Interviewer: What is the target, and what does the starting design look like against it?
Target sequence: MDGRIHVLDLSEPLPHDQAFYNEQADSQRNELLSDARNDVHAAHAPPNSSHGVTAGAGEVTANAGGSRTVSALRFSHGSIKISAGQTVEWDNQDPVTPHTITFGPEPPDLVDPSPDVTVDPDGARHAIIDSTSDSTHSGFIVAAPQERLGLPQAPLGVTRFRVTFPNAGTFPYICALHDDLGMTGTVIVHH
Starting design: SDLGYPTIIETYRDDDGNATEIITIVSRGDWAVEIIDDVNLSTEEEVQAVIADAKEIAKEILAQ

The two are predicted to dock like this:
């Protein structure tokens, strides 16, 4: 029945019987599952405008006995189709875990962007990929709650990466932190 | 038990041997779920209960 000792905080005197704590633990677990399923569903849905991809999604639950973070290590959707000359934007919706968007070989330092990457006026990182032999690396992208509320981006973190694709082709990419776990995607660019 | 769901578990402990962080990563196909538990657990029974619950939650999310 009850294998969720973390949720029940059994290190303290119990003010109620065991059936009460089993029901409380089940309710907290079901809420976490519902929230995590909603986060995964949102990560599968494209952003409301244009050519966006979500890089990761997650939920955090905290109580007096500790905390639990659930992270979906995935790009939503794993494949996106655009026309030549258009731009794709990735944003990280995971409250804790950073991600990267990496085309071509992984650089030795994953935290910093590759030298070709510039910064847009709104703080997003931006690269141009002309051909399938080009490489670029976003560096770490993170979540910032203020950006999700339409406020200016966080001063210490970059939450968005953009890539403009002038020419048609098929452009596979990875999260360099999680590619061993299958966190990969593809941009398909047609004429 | 974990067939078809490759699983990585890392347990971190303080100087007294209490588990303080447990990381459970479960994958299936082209993605994974990572669960990070910040805890303070003095027994292995408690640690294994947290891991078992984390695995169950991760598998349920991955099965969607």
């Amino acid at each position: 029945m009850d294998g969720r000792i973390h949720v029940l905080d059994l290190s303290e005197p119990l003010p109620h019987d065991q059936a009460f704590y089993n029901e409380q633990a089940d309710s907290q677990r079901n809420e976490l599952l519902s929230d995590a399923r909603n986060d995964v569903h949102a990560a599968h849905a494209p952003p409301n405008s244009s050519h966006g991809v979500t890089a990761g999604a997650g939920e955090v639950t905290a109580n007096a006995g500790g905390s639990r973070t659930v992270s979906a290590l995935r790009f939503s959707h794993g494949s996106i189709k655009i026309s030549a000359g258009q731009t794709v934007e990735w944003d990280n919706q995971d409250p804790v875990t950073p991600h990267t968007i990496t085309f071509g070989p992984e650089p030795p330092d994953l935290v910093d962007p590759s030298p070709d990457v510039t910064v847009d006026p709104d703080g997003a990182r931006h690269a141009i990929i002309d051909s399938t032999s080009d490489s670029t690396h976003s560096g770490f992208i993170v979540a910032a709650p203020q950006e999700r509320l339409g406020l200016p981006q966080a001063p210490l973190g970059v939450t968005r990466f953009r890539v403009t694709f002038p020419n048609a082709g098929t452009f596979p990419y990875i999260c360099a932190l999680h590619d061993d776990l299958g966190m990969t995607g593809t941009v398909i660019v047609h004429h | 038990s974990d067939l078809g769901y490759p699983t990585i578990i890392e347990t971190y402990r303080d100087d007294d041997g209490n588990a303080t962080e447990i990381i459970t990563i479960v994958s299936r196909g082209d993605w994974a779920v990572e669960i990070i538990d910040d805890v303070n657990l003095s027994t292995e029974e408690e640690v294994q209960a947290v891991i078992a619950d984390a695995k169950e939650i991760a598998k349920e999310i991955l099965a969607q």

Designer: The target is a bacterial blue (type 1) copper domain-containing protein, possibly just one domain of it. Proteins of this family typically carry electrons. The binder is a 64-residue minibinder. Every structure and outcome we discuss is computed, not measured, so experiments could show something different.

Interviewer: Where on the target does the binder sit?

Designer: Along an exposed target strand, Gly66 to Ala72, with a helix carrying Leu33 and Arg37 on one side and loops holding Leu73, Arg74, Thr97 and Leu181 nearby. The binder's third strand, around Ala32 to Asp38, pairs with that target strand backbone to backbone. Its first helix, from Asp53 to Ile61, faces the target's Arg29, Leu33 and Arg37. This starting design is the first baseline.

Interviewer: Take Asp37 to Thr together with Glu56 to Trp. Is the target held more firmly than by the baseline?

Designer: No, the design with Asp37 to Thr and Glu56 to Trp is predicted to bind much less firmly. Asp37, on the binder's third strand, forms a salt bridge with target Arg68; Thr37 makes only slight contact there. On the helix, Trp56 swaps a salt bridge with Arg29 for packing against Arg29 and Leu33. Losing a negative charge opposite Arg68 probably hurts, but this design can't separate the two changes. The baseline stays.

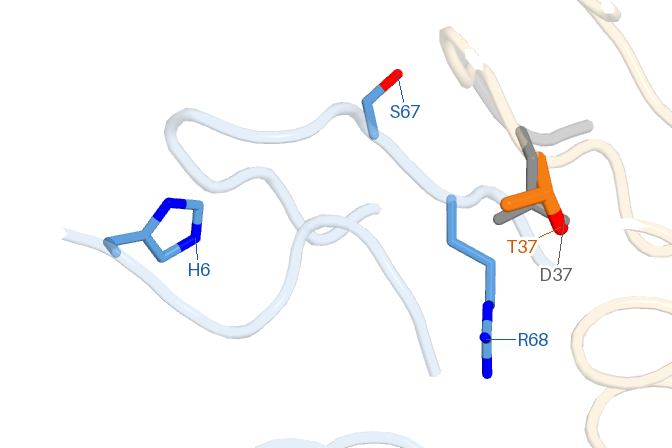
Asp37 to Thr beside target residues His6, Ser67 and Arg68, with the old side chain gray, the new one orange and the target blue. Throughout, dashed lines are the polar contacts of just the one model drawn; the text goes by what most predictions agree on, which may be fewer bonds.

Interviewer: Next, Val50 to Pro with Asp53 to Glu, both on the helix. Gain, loss or neutral?

Designer: A predicted loss for Val50 to Pro with Asp53 to Glu. Asp53 has salt bridges with target Arg29 and Arg68, while Glu53 keeps only the one with Arg68. Pro50 gains a hydrogen bond from its backbone to Arg68. The lost Arg29 pairing may contribute, though the changes came together and neither can be blamed alone. The baseline stays.

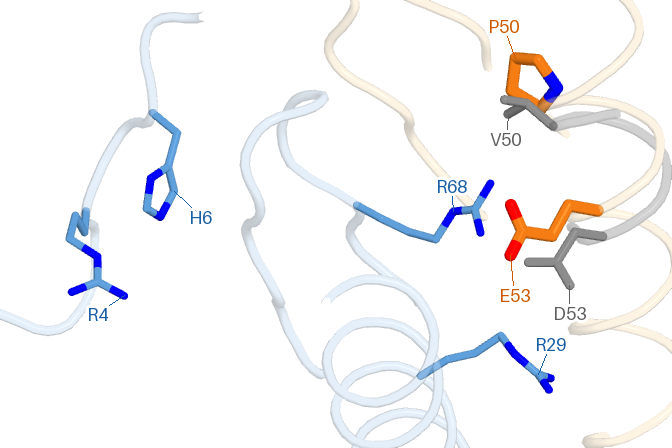
Val50 to Pro and Asp53 to Glu near target residues Arg4, His6, Arg29 and Arg68.

Interviewer: Does Glu34 to Pro, in the middle of the pairing strand, retain, exceed or fall short of the baseline's binding?

Designer: Glu34 to Pro is predicted to fall far short of it. Glu34 pairs with the backbone of target Ser71, packs on Leu73 and hydrogen-bonds to Thr97. Pro34 keeps the first two but loses Thr97, and neighbouring Ala32 loses its backbone pairing with Leu73. Proline is rigid and generally fits poorly in strands, which likely explains the disturbance. The baseline is unchanged.

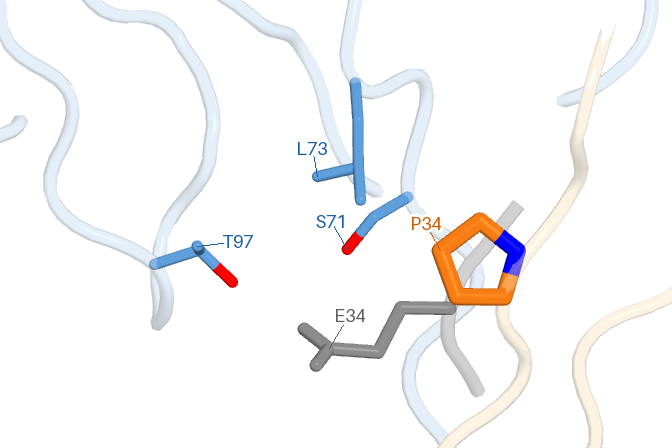
Glu34 to Pro beside target residues Ser71, Leu73 and Thr97.

Interviewer: What about Ile57 to Val, on the helix? Does it hold the target more firmly?

Designer: No, Ile57 to Val is predicted to hold it just as firmly. Ile57 packs on target Arg29 and Leu33; the slightly smaller Val57 keeps Leu33 and gives up Arg29. A greasy side chain against Leu33 seems to be enough here. With no advantage, the change isn't carried forward.

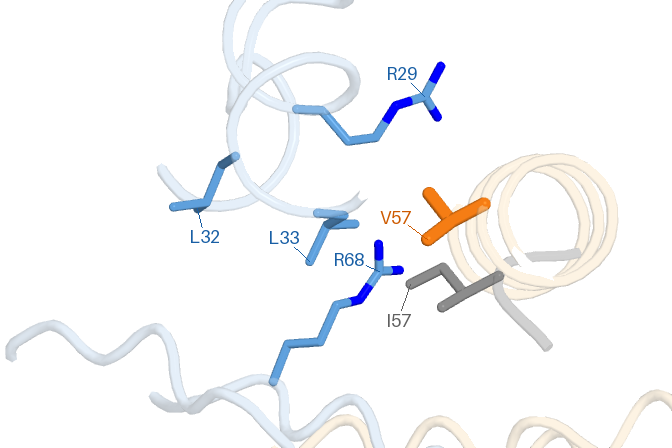
Ile57 to Val near target residues Arg29, Leu32, Leu33 and Arg68.

Interviewer: And Ile25 to Thr, on the second strand, combined with Ile57 to Leu?

Designer: Neutral, by prediction, for Ile25 to Thr with Ile57 to Leu. Thr25 still packs on target Leu181, and Leu57 still packs on Arg29 and Leu33, just as the isoleucines do. Glu60 trades its salt bridge with Arg37 for a backbone hydrogen bond to it. The main contacts survive, which fits the flat result. The baseline stays.

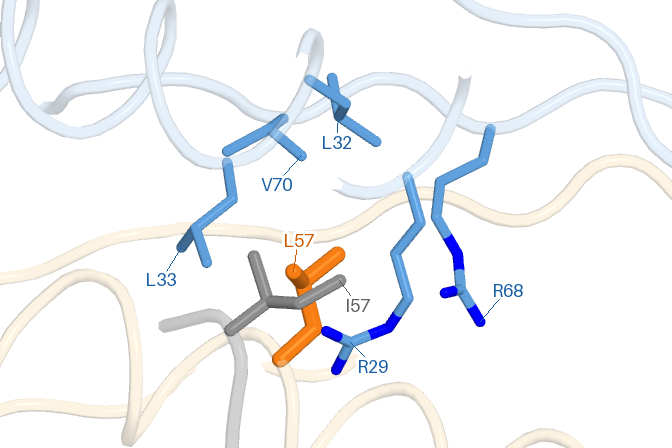
Ile57 to Leu, from the design that also has Ile25 to Thr, near target residues Arg29, Leu32, Leu33, Arg68 and Val70.

Interviewer: Ile36 to Val is a small trim on the pairing strand. Does it retain, exceed or fall short of the baseline's binding?

Designer: Ile36 to Val is predicted to retain it. Both residues pair with target Thr69 through their backbones, so the side chain's exact size probably matters little. Glu34 loses its hydrogen bond to Thr97 in this model, at no predicted cost. The baseline stays as it was.

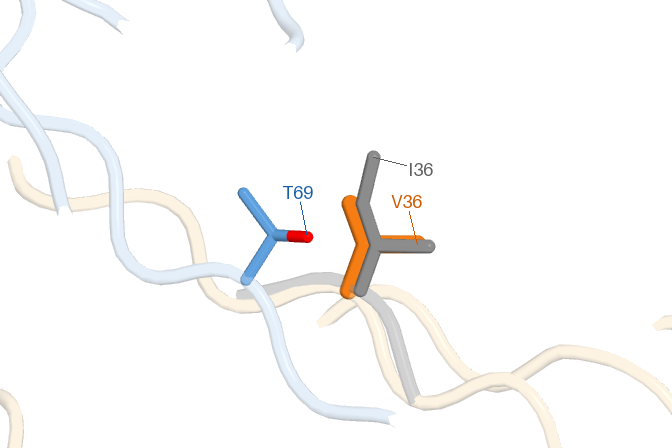
Ile36 to Val beside target residue Thr69.

Interviewer: Glu60 to Gln removes a charge from the helix. Is the grip any firmer?

Designer: No, the predicted grip is just as firm with Glu60 to Gln. Glu60 has salt bridges with target Arg29 and Arg37 and packs on Leu33. Gln60 loses both salt bridges, keeps the packing and gains a backbone hydrogen bond to Arg37. The full charge seems dispensable at this position. The change isn't kept.

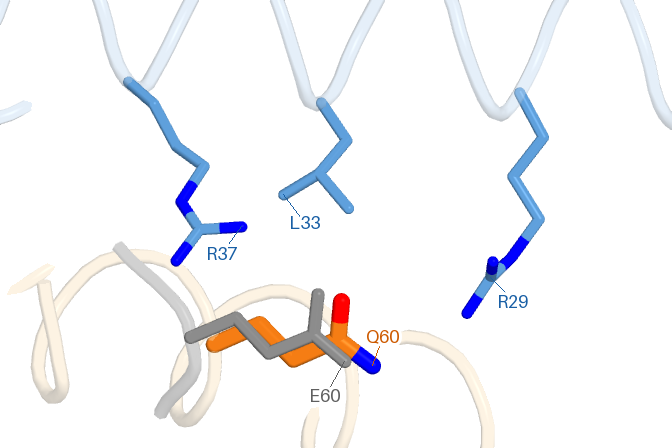
Glu60 to Gln near target residues Arg29, Leu33 and Arg37.

Interviewer: Now Asp37 to Thr by itself, with Glu56 left alone. Gain, loss or neutral?

Designer: A large predicted loss for Asp37 to Thr. The salt bridge and packing with target Arg68 give way to faint contact with Ser67 and Arg68. Trp31 picks up contacts with Ala43 and His44, but they don't make up for it. This design isolates the change: Thr37 is costly without any help from Trp56, most likely because it has no charge to offer Arg68. The baseline stays.

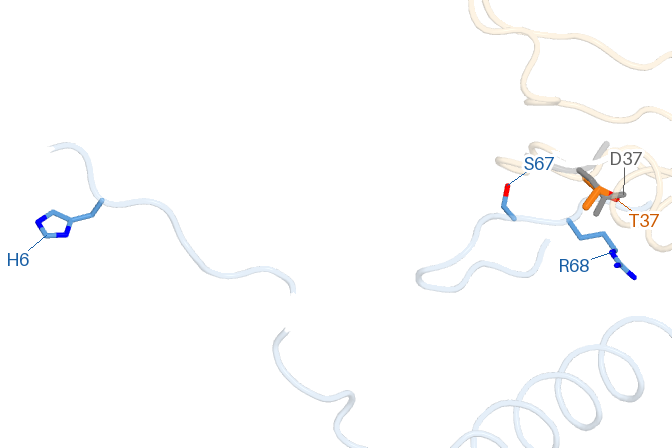
Asp37 to Thr as a single change, beside target residues His6, Ser67 and Arg68.

Interviewer: Back to position 34, with Glu34 to Asn. How does it compare with the baseline?

Designer: Glu34 to Asn is predicted to fall short. Asn34 keeps the backbone pairing with target Ser71 and the packing on Leu73, but its shorter side chain loses the hydrogen bond to Thr97. That can't be the whole story, since the Ile36 to Val design lost the same bond without a penalty. The baseline stays.

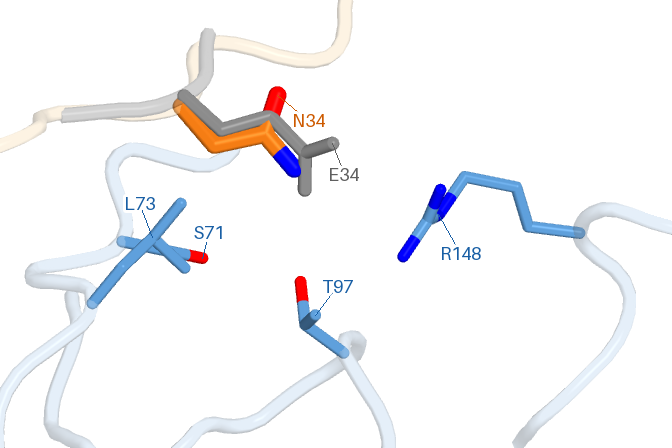
Glu34 to Asn near target residues Ser71, Leu73, Thr97 and Arg148.

Interviewer: Trp31 to Phe swaps one aromatic for a smaller one in the loop before the strand. Is the target bound more firmly?

Designer: Yes, Trp31 to Phe is predicted to bind more firmly. Phe31 packs on the same target residues as Trp31: Val40, Ala72 and Arg74. The smaller ring may simply fit better, but the contacts don't show why it gains. Binder Arg28 even ends up near Arg74, a like charge that shouldn't help. Phe31 is carried forward into the new baseline.

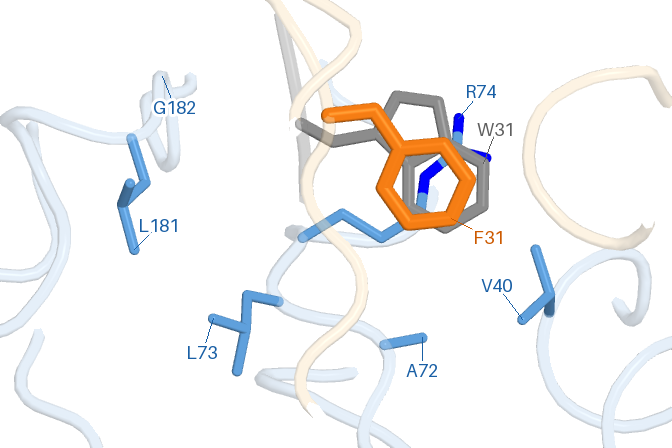
Trp31 to Phe among target residues Val40, Ala72, Leu73, Arg74, Leu181 and Gly182.

Interviewer: With Phe31 in place, what does Ala54 to Pro do on the helix? Gain, loss or neutral?

Designer: A predicted loss for Ala54 to Pro. Ala54 and Pro54 both only graze target Arg68, so direct contact says little. Elsewhere, Glu56 loses its salt bridge with Arg29. Proline tends to disrupt helices, which is the likelier cause. The Phe31 baseline stays.

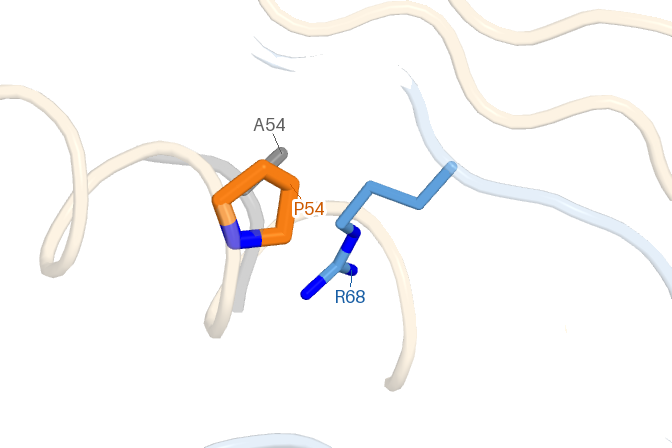
Ala54 to Pro beside target residue Arg68.

Interviewer: Then Glu34 to Lys with Glu56 to Arg, two charge reversals at once. Does that retain, exceed or fall short of the baseline's binding?

Designer: Glu34 to Lys with Glu56 to Arg is predicted to exceed it. Lys34 keeps the backbone pairing with target Ser71, the packing on Leu73 and the hydrogen bond to Thr97, and adds packing on Ser71 and Thr97. Arg56 has no steady contact, whereas Glu56 had a salt bridge with Arg29. Lys34's longer reach may help, but the two changes weren't separated. Both join Phe31 in the new baseline.

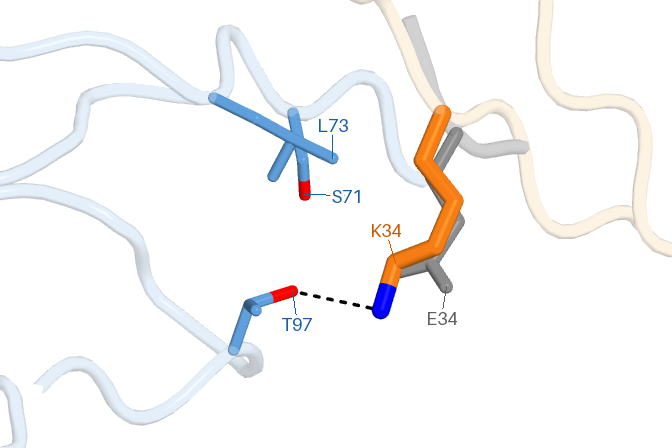
Glu34 to Lys, from the design that also has Glu56 to Arg, beside target residues Ser71, Leu73 and Thr97.

Interviewer: On that baseline, does Glu60 to Asp tighten the hold?

Designer: No, Glu60 to Asp is predicted to hold just as firmly. Asp60 keeps the salt bridge with target Arg37, although the binder's modelled position shifts somewhat. The charge is the same and only the side chain is shorter, in keeping with the flat result. The baseline stays.

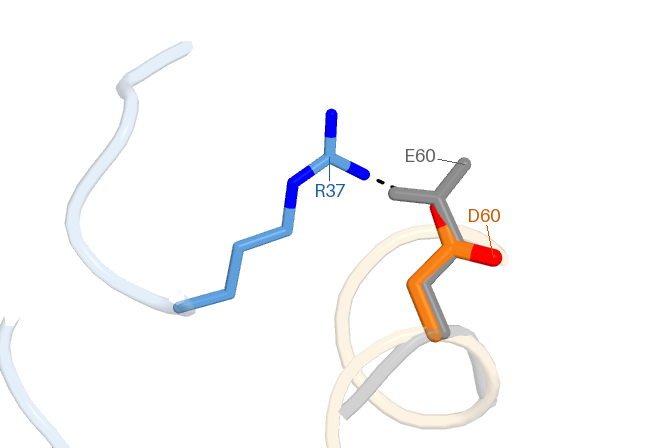
Glu60 to Asp near target residue Arg37, with the old binder laid onto the new pose.

Interviewer: Gly29 to Ala, in the loop, with Ala54 to Val, on the helix?

Designer: A large predicted loss for Gly29 to Ala with Ala54 to Val. Gly29 lightly touches target Leu181 and Gly182, and Ala29 touches only Gly182; position 54 still just grazes Arg68. The binder shifts, and Ile57 loses Leu33 while Glu60 gains a salt bridge with Arg29. These contacts don't explain so large a drop, nor which change causes it. The baseline stays.

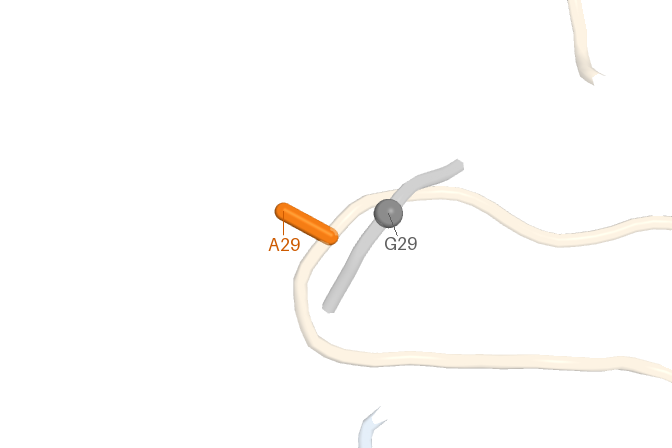
Gly29 to Ala, from the design that also has Ala54 to Val, with the old binder laid onto the new pose and no target residue close enough to draw.

Interviewer: And Ala32 to Phe, on the pairing strand, with Asp53 to Glu? How does that compare with the baseline?

Designer: Ala32 to Phe with Asp53 to Glu is predicted to fall far short. Phe32 keeps Ala32's backbone pairing with target Leu73 and its packing on Leu73 and Leu181, but the binder shifts. Glu53 loses Asp53's salt bridge with Arg68. A bulky ring may crowd a spot where alanine fits, though the two changes can't be told apart. The baseline stays.

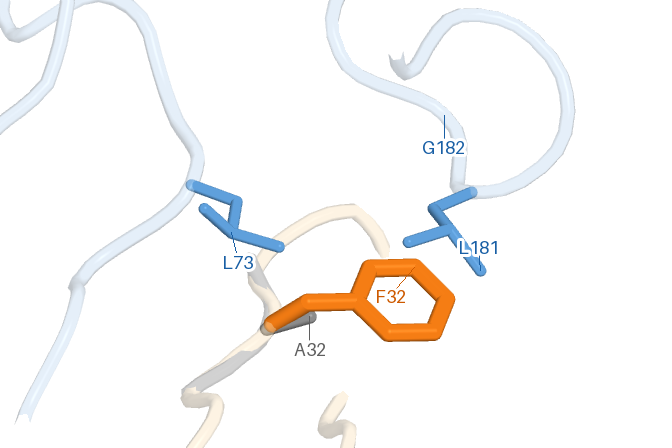
Ala32 to Phe near target residues Leu73, Leu181 and Gly182, with the old binder laid onto the new pose.

Interviewer: So which design ends up best?

Designer: The one with Phe31, Lys34 and Arg56, predicted to bind better than the start.
Final design: SDLGYPTIIETYRDDDGNATEIITIVSRGDFAVKIIDDVNLSTEEEVQAVIADAKRIAKEILAQ

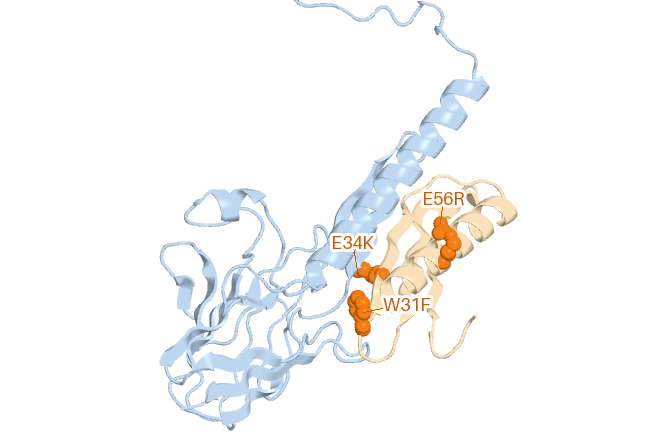
The whole final complex, target pale blue and binder pale orange, with the side chains that differ from the start as orange spheres.

Interviewer: What does this target want from a binder?

Designer: The predictions favor a strand that pairs with target residues Ser67 to Leu73, and a negative charge at binder position 37 facing Arg68; losing that Asp is costly even as a single change. Position 31 favors an aromatic, Phe over Trp. Position 34 favors a long side chain that reaches Thr97: Lys does well, though only tested alongside Arg56, while Asn and especially Pro do worse.

On the helix, position 57 wants a greasy residue against Leu33, and Ile, Val or Leu all seem to serve, Leu having been tried only with Thr25. Position 60 accepts Glu, Gln or Asp, and position 36 accepts Ile or Val.

As for what to avoid, proline at 34 or 54 is predicted to hurt. It is also safer to keep Asp53, Ala32 and Gly29, but with less certainty, because changes there were only tried in combination.